A tyrosine on a β-strand of the target, hydroxyisourate hydrolase from Pseudonocardia, is the landmark of this binding site. A 77-residue minibinder meets the site with two helices and a short strand. Every structure and binding effect described here, however believable, comes from computation and has not been measured.

Target sequence: MPLTVEVVDLTHGRPASDVRVGLECSDGSVWTAVAAATTDESGRIDDWGGADGHDRDLRLVIDARRYFAAQGLLSSQADITIAVGPTSPWLVRHVPVLLAPFGYSTYTGLSS

Starting binder, the first lead: SEEEREREKEYRRLMRFVAIALKVLEHPDEVEFGNGGENTEPQFERIKRSYNEAKEKLIELGVSEEEIDRKAREEAQ

Computed backbone of the complex, before any changes:
């Protein structure tokens, strides 16, 4: 699996489960939805049904508003978009995301 | 036992959170922040607070602070 996502809830210091995340791919001009998933009980998405090919120019679209609204919290209205570029065929892109209602932090790790 | 499995799950969840937060706190130049594209004091300070709170929960589970720091740095890589 060339792309893994891990979402943590910075407000509560725990994994952010049941977060809806879209995966989009670019053909150089437009972004097209190629997969969607929700984070599991550990805040992870590891399976994109093969849409996460290593040579694809990808971005994540995270519905943080739905997640925080389910907890009765106000949050930013805009989806979070995170670009994830192509990588070598033997590497996995790991993308941790720290969510707060009005901000986020992320970084991309690479592992074999 | 069931109690040991639940404690192990809580330990893993907390330690993973601490490691992710520590990466941000120690290597902010490698991190993308979603508030204006720069490290801001409010977001960084929020991460620091949540990190410390998670460490306290690990201490309540019986993990020494030395082990928390060592293990989190290993996992943050």
């Amino acid at each position: 699996m060339p792309l893994t996502v891990e979402v943590v809830d910075l407000t509560h210091g725990r994994p952010a489960s049941d977060v809806r995340v879209g995966l989009e791919c670019s053909d150089g001009s437009v972004w097209t939805a190629v997969a969607a998933a929700t984070t599991d009980e550990s805040g992870r998405i590891d399976d994109w049904g093969g849409a996460d090919g290593h040579d694809r120019d990808l971005r994540l679209v995270i519905d943080a508003r739905r997640y925080f609204a389910a907890q009765g919290l106000l949050s930013s209205q805009a989806d979070i978009t995170i670009a994830v570029g192509p990588t070598s065929p033997w590497l996995v892109r790991h993308v941790p995301v720290l969510l707060a209602p009005f901000g986020y932090s992320t970084y991309t790790g690479l592992s074999s | 036992s069931e109690e040991e499995r639940e404690r192990e799950k809580e330990y893993r969840r907390l330690m993973r959170f601490v490691a992710i937060a520590l990466k941000v706190l120690e290597h902010p130049d490698e991190v993308e922040f979603g508030n204006g594209g720069e490290n801001t004091e409010p977001q960084f300070e929020r991460i620091k607070r949540s990190y410390n709170e998670a460490k306290e929960k690990l201490i309540e589970l019986g993990v020494s602070e030395e082990e928390i720091d060592r293990k989190a740095r290993e996992e943050a890589q």

That tyrosine is Tyr107. The binder's strand pairs with target Tyr104 and Thr106, while its helices cover the target's hydrophobic Val8, Leu10 and Leu98.

## Candidate 1

Q: Binder strand residue Val31 rests on target Ser105 and Tyr107. Gln43, in the second helix, touches target Gly103 and hydrogen-bonds to Ser105. What does V31R/Q43A do?

A: Computed binding goes down sharply, and no reliable complex emerges. Losing either the nonpolar contact or the hydrogen bond could be responsible.

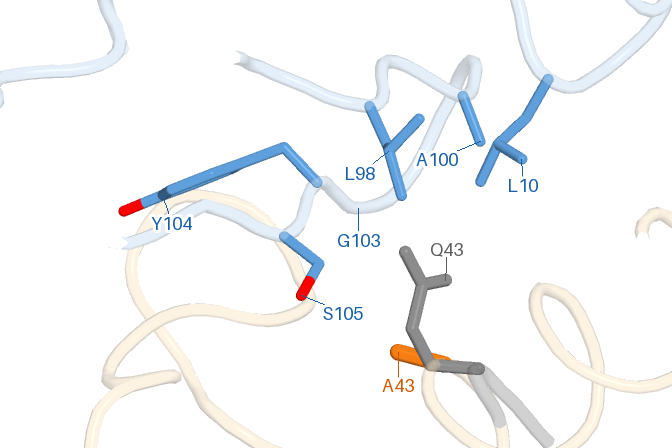
Q43A near target Gly103 and Ser105, with the old side chain gray, the new one orange and target residues blue. These views use one predicted model apiece and draw its polar contacts as dashes; the discussion ignores those that don't recur across predictions.

## Candidate 2

Q: Phe17, in the binder's first helix, covers target Val8, Leu10 and Gly13. Binder strand residue Gly34 shares a backbone hydrogen bond with target Tyr104. How does F17S/G34K fare?

A: The pair is predicted to be strongly deleterious. The binder cannot be placed with confidence, so lost aromatic packing is only a possible cause.

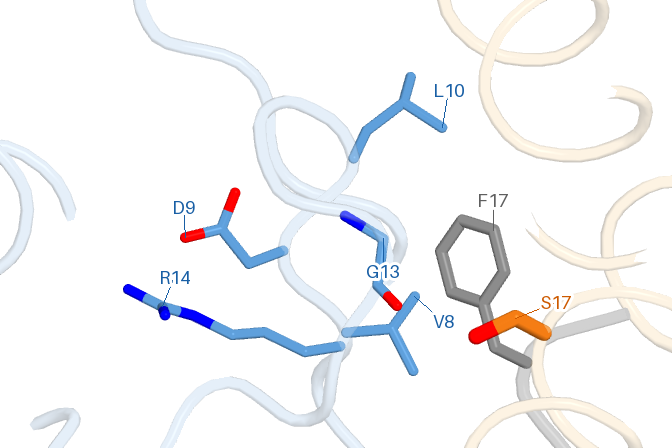
F17S, overlaid on the earlier pose, beside target Val8, Leu10 and Gly13.

## Candidate 3

Q: What follows from F17M/V31A, which replaces the ring over target Val8, Leu10 and Gly13 and the valine against Ser105 and Tyr107?

A: It is expected to reduce affinity. Met17 keeps target Val8 and Gly13 but trades Leu10 for Arg14, and Ala31 only grazes the target strand. Thinner hydrophobic packing probably outweighs new hydrogen bonds from binder Glu30.

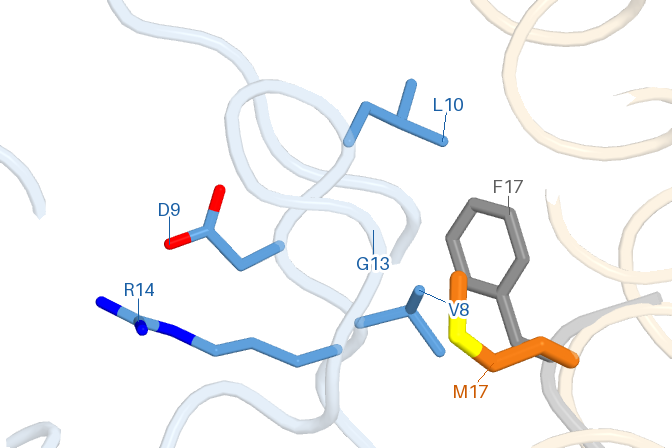
F17M with target Val8, Leu10, Gly13 and Arg14.

## Candidate 4

Q: Binder loop residue Asn35 skims target Phe102 and Gly103, while Gln43 bonds to target Ser105. What is the effect of N35G/Q43H?

A: Computed binding goes up, making this the current lead. His43 lies against target Gly103 and Tyr104 and hydrogen-bonds to both the backbone and side chain of Ser105. Binder Gly35 makes little contact. The double bond to serine may explain the gain, though loop flexibility could also contribute.

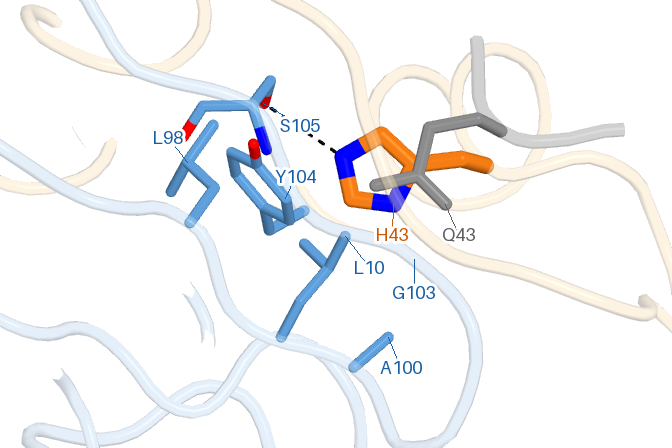
Q43H facing target Gly103, Tyr104 and Ser105.

## Candidate 5

Q: Binder Gly35 brushes target Phe102 through Tyr104, and Lys48, in the second helix, has no lasting target contact. How does G35P/K48L compare?

A: It is inferior by the score. Contacts at both positions stay the same and do not explain why. Proline may restrict the loop unfavorably.

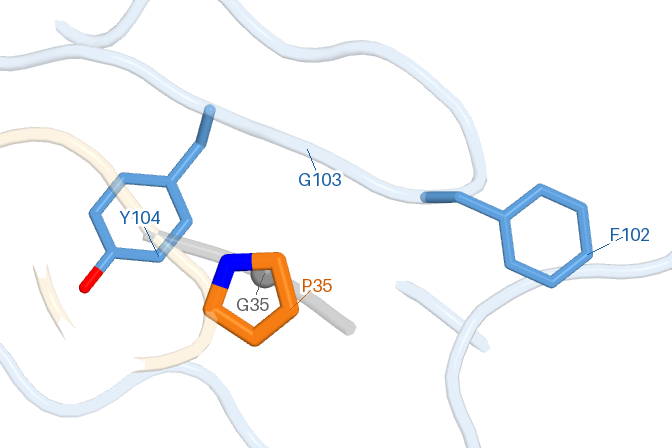
G35P beside target Phe102, Gly103 and Tyr104.

## Candidate 6

Q: Binder Gly34 pairs with target Tyr104, and loop residue Glu38 just reaches target Phe102. What happens with G34I/E38M?

A: Affinity is expected to fall greatly. Ile34 keeps the backbone bond and leans on target Tyr104, and Met38 meets target Phe102, but binder Glu32 loses its hydrogen bond to Tyr104. The added packing may come at the cost of a geometry that suits glycine.

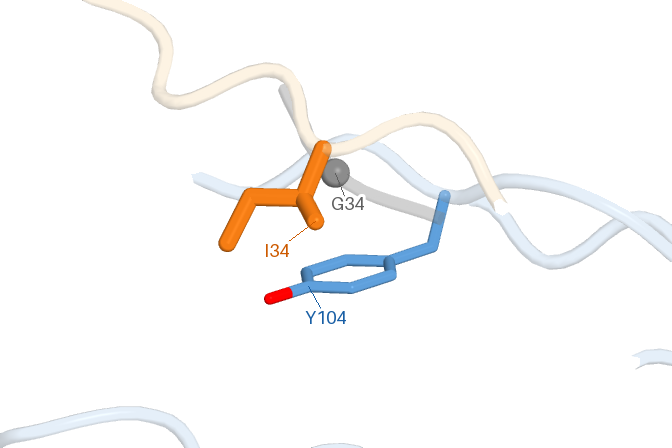
G34I next to target Tyr104.

## Candidate 7

Q: G34L/E38K changes the same glycine and glutamate, opposite target Tyr104 and Phe102. What is the result?

A: The prediction is strongly deleterious. There is no dependable pose to inspect, but a preference for glycine at binder position 34 would fit.

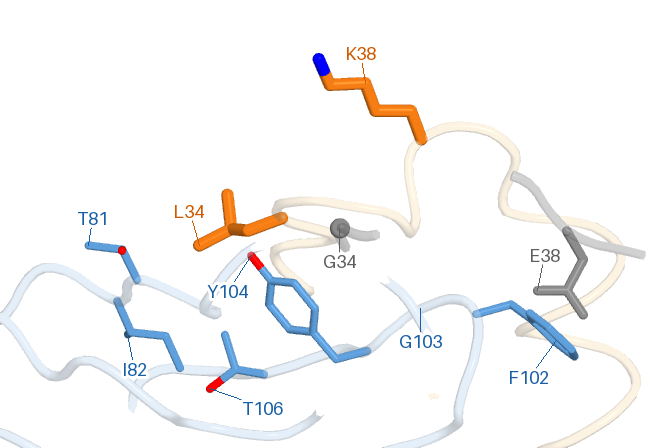
G34L/E38K with target Phe102, Gly103, Tyr104 and Thr106.

## Candidate 8

Q: In the current lead's first helix, Phe17 contacts target Val8 and Leu10, and Val24 contacts target Leu98 and Tyr107. What does F17I/V24A do?

A: It is expected to enhance affinity and becomes the current lead. Ile17 touches target Val8 and Arg14, while Ala24 retains only target Tyr107. The backbones of binder Ile20, Gly35 and Glu38 gain hydrogen bonds to target Tyr107, Ser76 and Phe102, respectively, although a few other contacts lapse. Smaller side chains may let the binder settle differently.

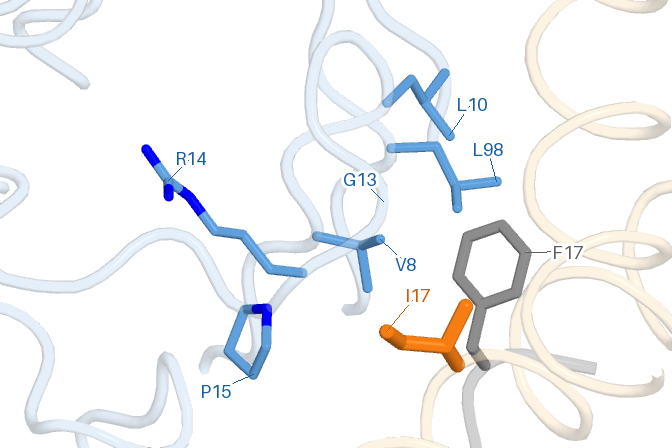
F17I among target Val8, Leu10 and Arg14.

## Candidate 9

Q: Binder Ile17 sits on target Val8 and Arg14, and Pro42, in the second helix, makes no steady contact. How does I17F/P42E fare?

A: Superior by the score, it takes over as the current lead. Phe17 spans target Val8, Leu10, Gly13 and Arg14, while binder Glu42 has no regular partner. The ring's wider coverage suggests that the previous gain owed more to V24A than to isoleucine, though none of these mutations is tested alone.

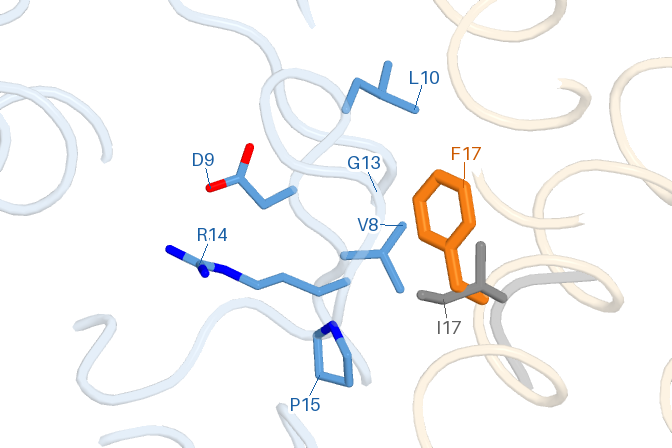
I17F with target Val8, Leu10, Gly13 and Arg14.

## Candidate 10

Q: Binder Phe17 covers that patch, while Glu38 lies against target Phe102 and Gly103, with a backbone bond to Phe102. What comes of F17Q/E38Y?

A: Computed binding drops steeply. Gln17 hydrogen-bonds to the target's Gly13 backbone but gives up the packing. Tyr38 adds contact with target Ala100 but lacks the backbone bond. Target Leu10 also loses interactions with binder Arg46 and Ser50. A polar amide seems a poor cover for this hydrophobic patch.

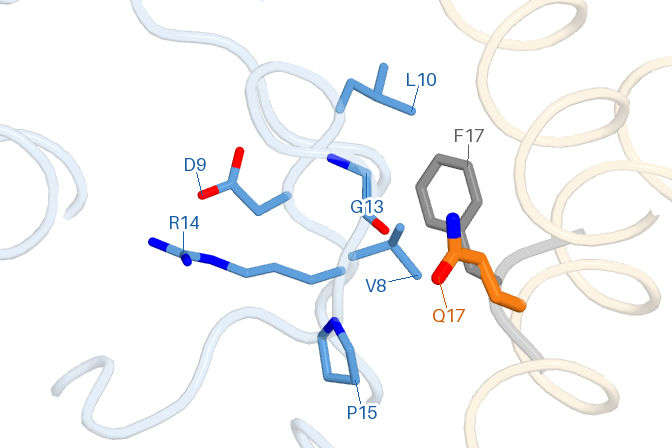
F17Q near target Val8, Leu10 and Gly13.

## Candidate 11

Q: Binder Ala24 touches target Tyr107, and Glu38 engages target Phe102 and Gly103. What does A24P/E38D change?

A: It is predicted to be roughly neutral, so the current lead stays. Pro24 reaches target Leu98 as well as Tyr107, whereas binder Asp38 loses steady contact. New hydrogen bonds from binder Arg16 and Glu32 to target His94 and Tyr104 may offset the loss.

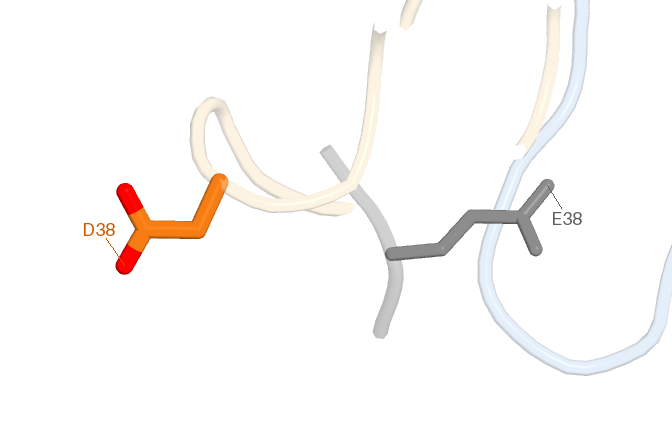
E38D, with the old binder overlaid on the new pose and no target residue near enough to draw.

## Candidate 12

Q: Lys23, in the binder's first helix, rests on target Tyr107. Binder His43 contacts target Tyr104 and hydrogen-bonds to Ser105. How does K23M/H43L compare?

A: It is far inferior by the score. Met23 preserves contact with target Tyr107, but Leu43 touches only target Gly103. Leucine's side chain cannot hydrogen-bond, which is the likelier cause.

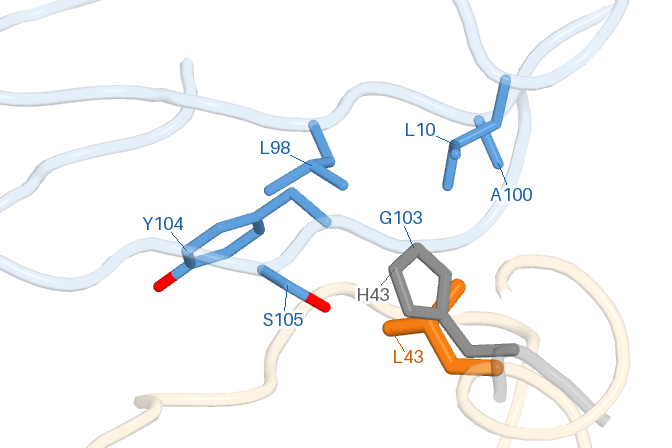
H43L beside target Gly103, Tyr104 and Ser105.

## Candidate 13

Q: Binder Phe17 and second-helix Ile47 both contact target Leu10, with the isoleucine also reaching Leu98. What follows from F17H/I47W?

A: A large reduction in affinity is expected, and the binder finds no convincing placement. Histidine may be too polar for the patch, or tryptophan too bulky.

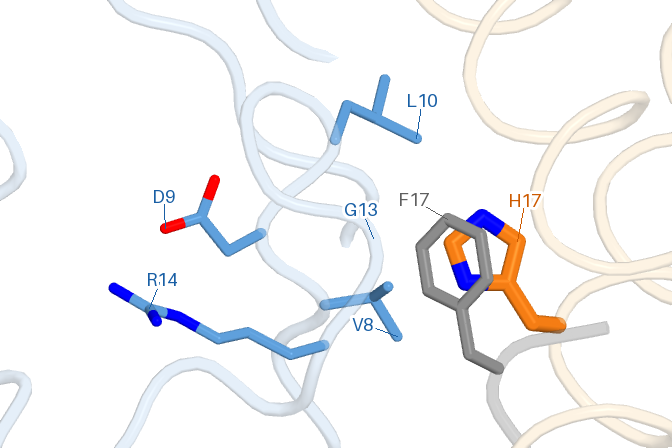
F17H with target Val8, Leu10 and Gly13.

## Candidate 14

Q: In the current lead, Phe17 covers the target's Val8 and Leu10 patch, and Gly34 pairs with target Tyr104. What does F17S/G34K do in this background?

A: Computed binding goes down. Ser17 scarcely reaches the patch, while Lys34 keeps the backbone bond and adds packing against target Tyr104. Removing the ring is a plausible cause, though replacing glycine may also cost something.

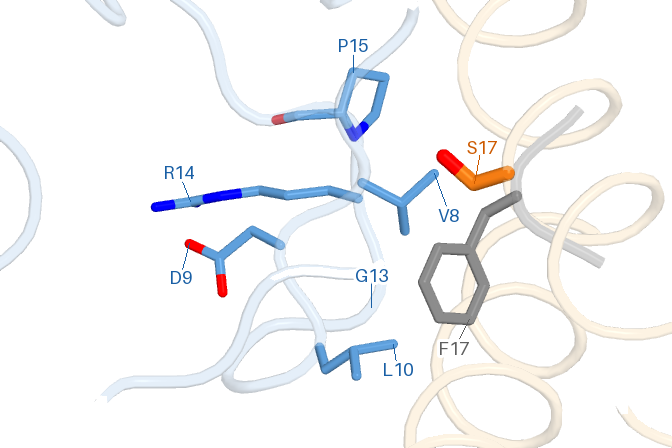
F17S near target Val8, Gly13, Arg14 and Pro15.

## Candidate 15

Q: Binder strand residue Glu32 pairs with the backbone of target Thr106. Ser50, in the second helix, touches target Leu10 and hydrogen-bonds to its backbone. What is the effect of E32F/S50V?

A: The mutations are predicted to be deleterious together. Phe32 keeps the pairing and lies against target Tyr104 and Thr106. Val50 contacts target Leu10 and Gly13 without the hydrogen bond, and binder Phe17 and Ile20 lose target Leu10 and Tyr107, respectively. The extra nonpolar surface apparently fails to repay these losses.

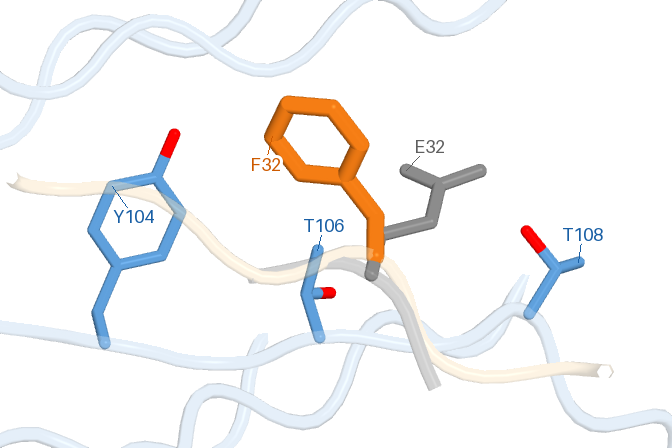
E32F alongside target Tyr104, Thr106 and Thr108.

## Candidate 16

Q: Arg16, in the binder's first helix, forms a salt bridge with target Glu6, close to the like-charged Arg44. Binder His43 bonds to target Ser105. How does R16H/H43M fare?

A: It is expected to reduce affinity greatly. His16 hardly meets target Glu6, and Met43 contacts target Ala100, Gly103 and Tyr104 without bonding to Ser105. Both lost polar interactions may matter.

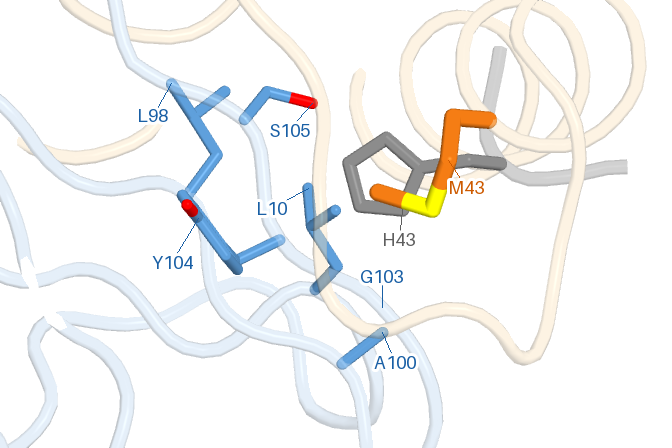
H43M among target Ala100, Gly103, Tyr104 and Ser105.

## What the target wants

Candidate 9 is the best overall. It carries V24A/N35G/P42E/Q43H, has a confidently predicted interface and is far superior to the start by the score.

Final sequence: SEEEREREKEYRRLMRFVAIALKALEHPDEVEFGGGGENTEEHFERIKRSYNEAKEKLIELGVSEEEIDRKAREEAQ

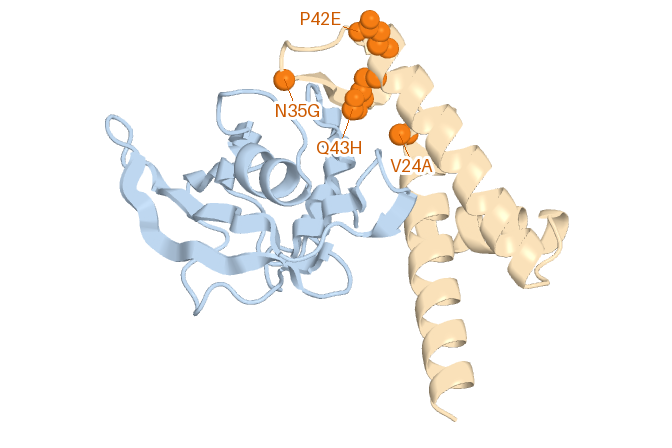
The final complex, with the target pale blue, the binder pale orange and side chains that differ from the start as orange spheres.

Because mutations come in pairs, preferences at single positions are inferences. The predictions favor hydrophobic cover for target Val8, Leu10 and Leu98, supplied by binder Phe17, Ile20 and Ile47, with a compact residue at binder position 24 beside target Tyr107. Around this core they favor specific polar partners: binder His43 for target Ser105, Ser50 for the target's Leu10 backbone and Arg16 for target Glu6. Backbone bonds from binder Glu32, Gly34 and Glu38 to target Thr106, Tyr104 and Phe102 complete the interface.

On the binder, the predictions argue against polar residues at 17, large side chains at 34 and nonpolar replacements at 43. Added packing tends not to help computed binding when it displaces an existing hydrogen bond.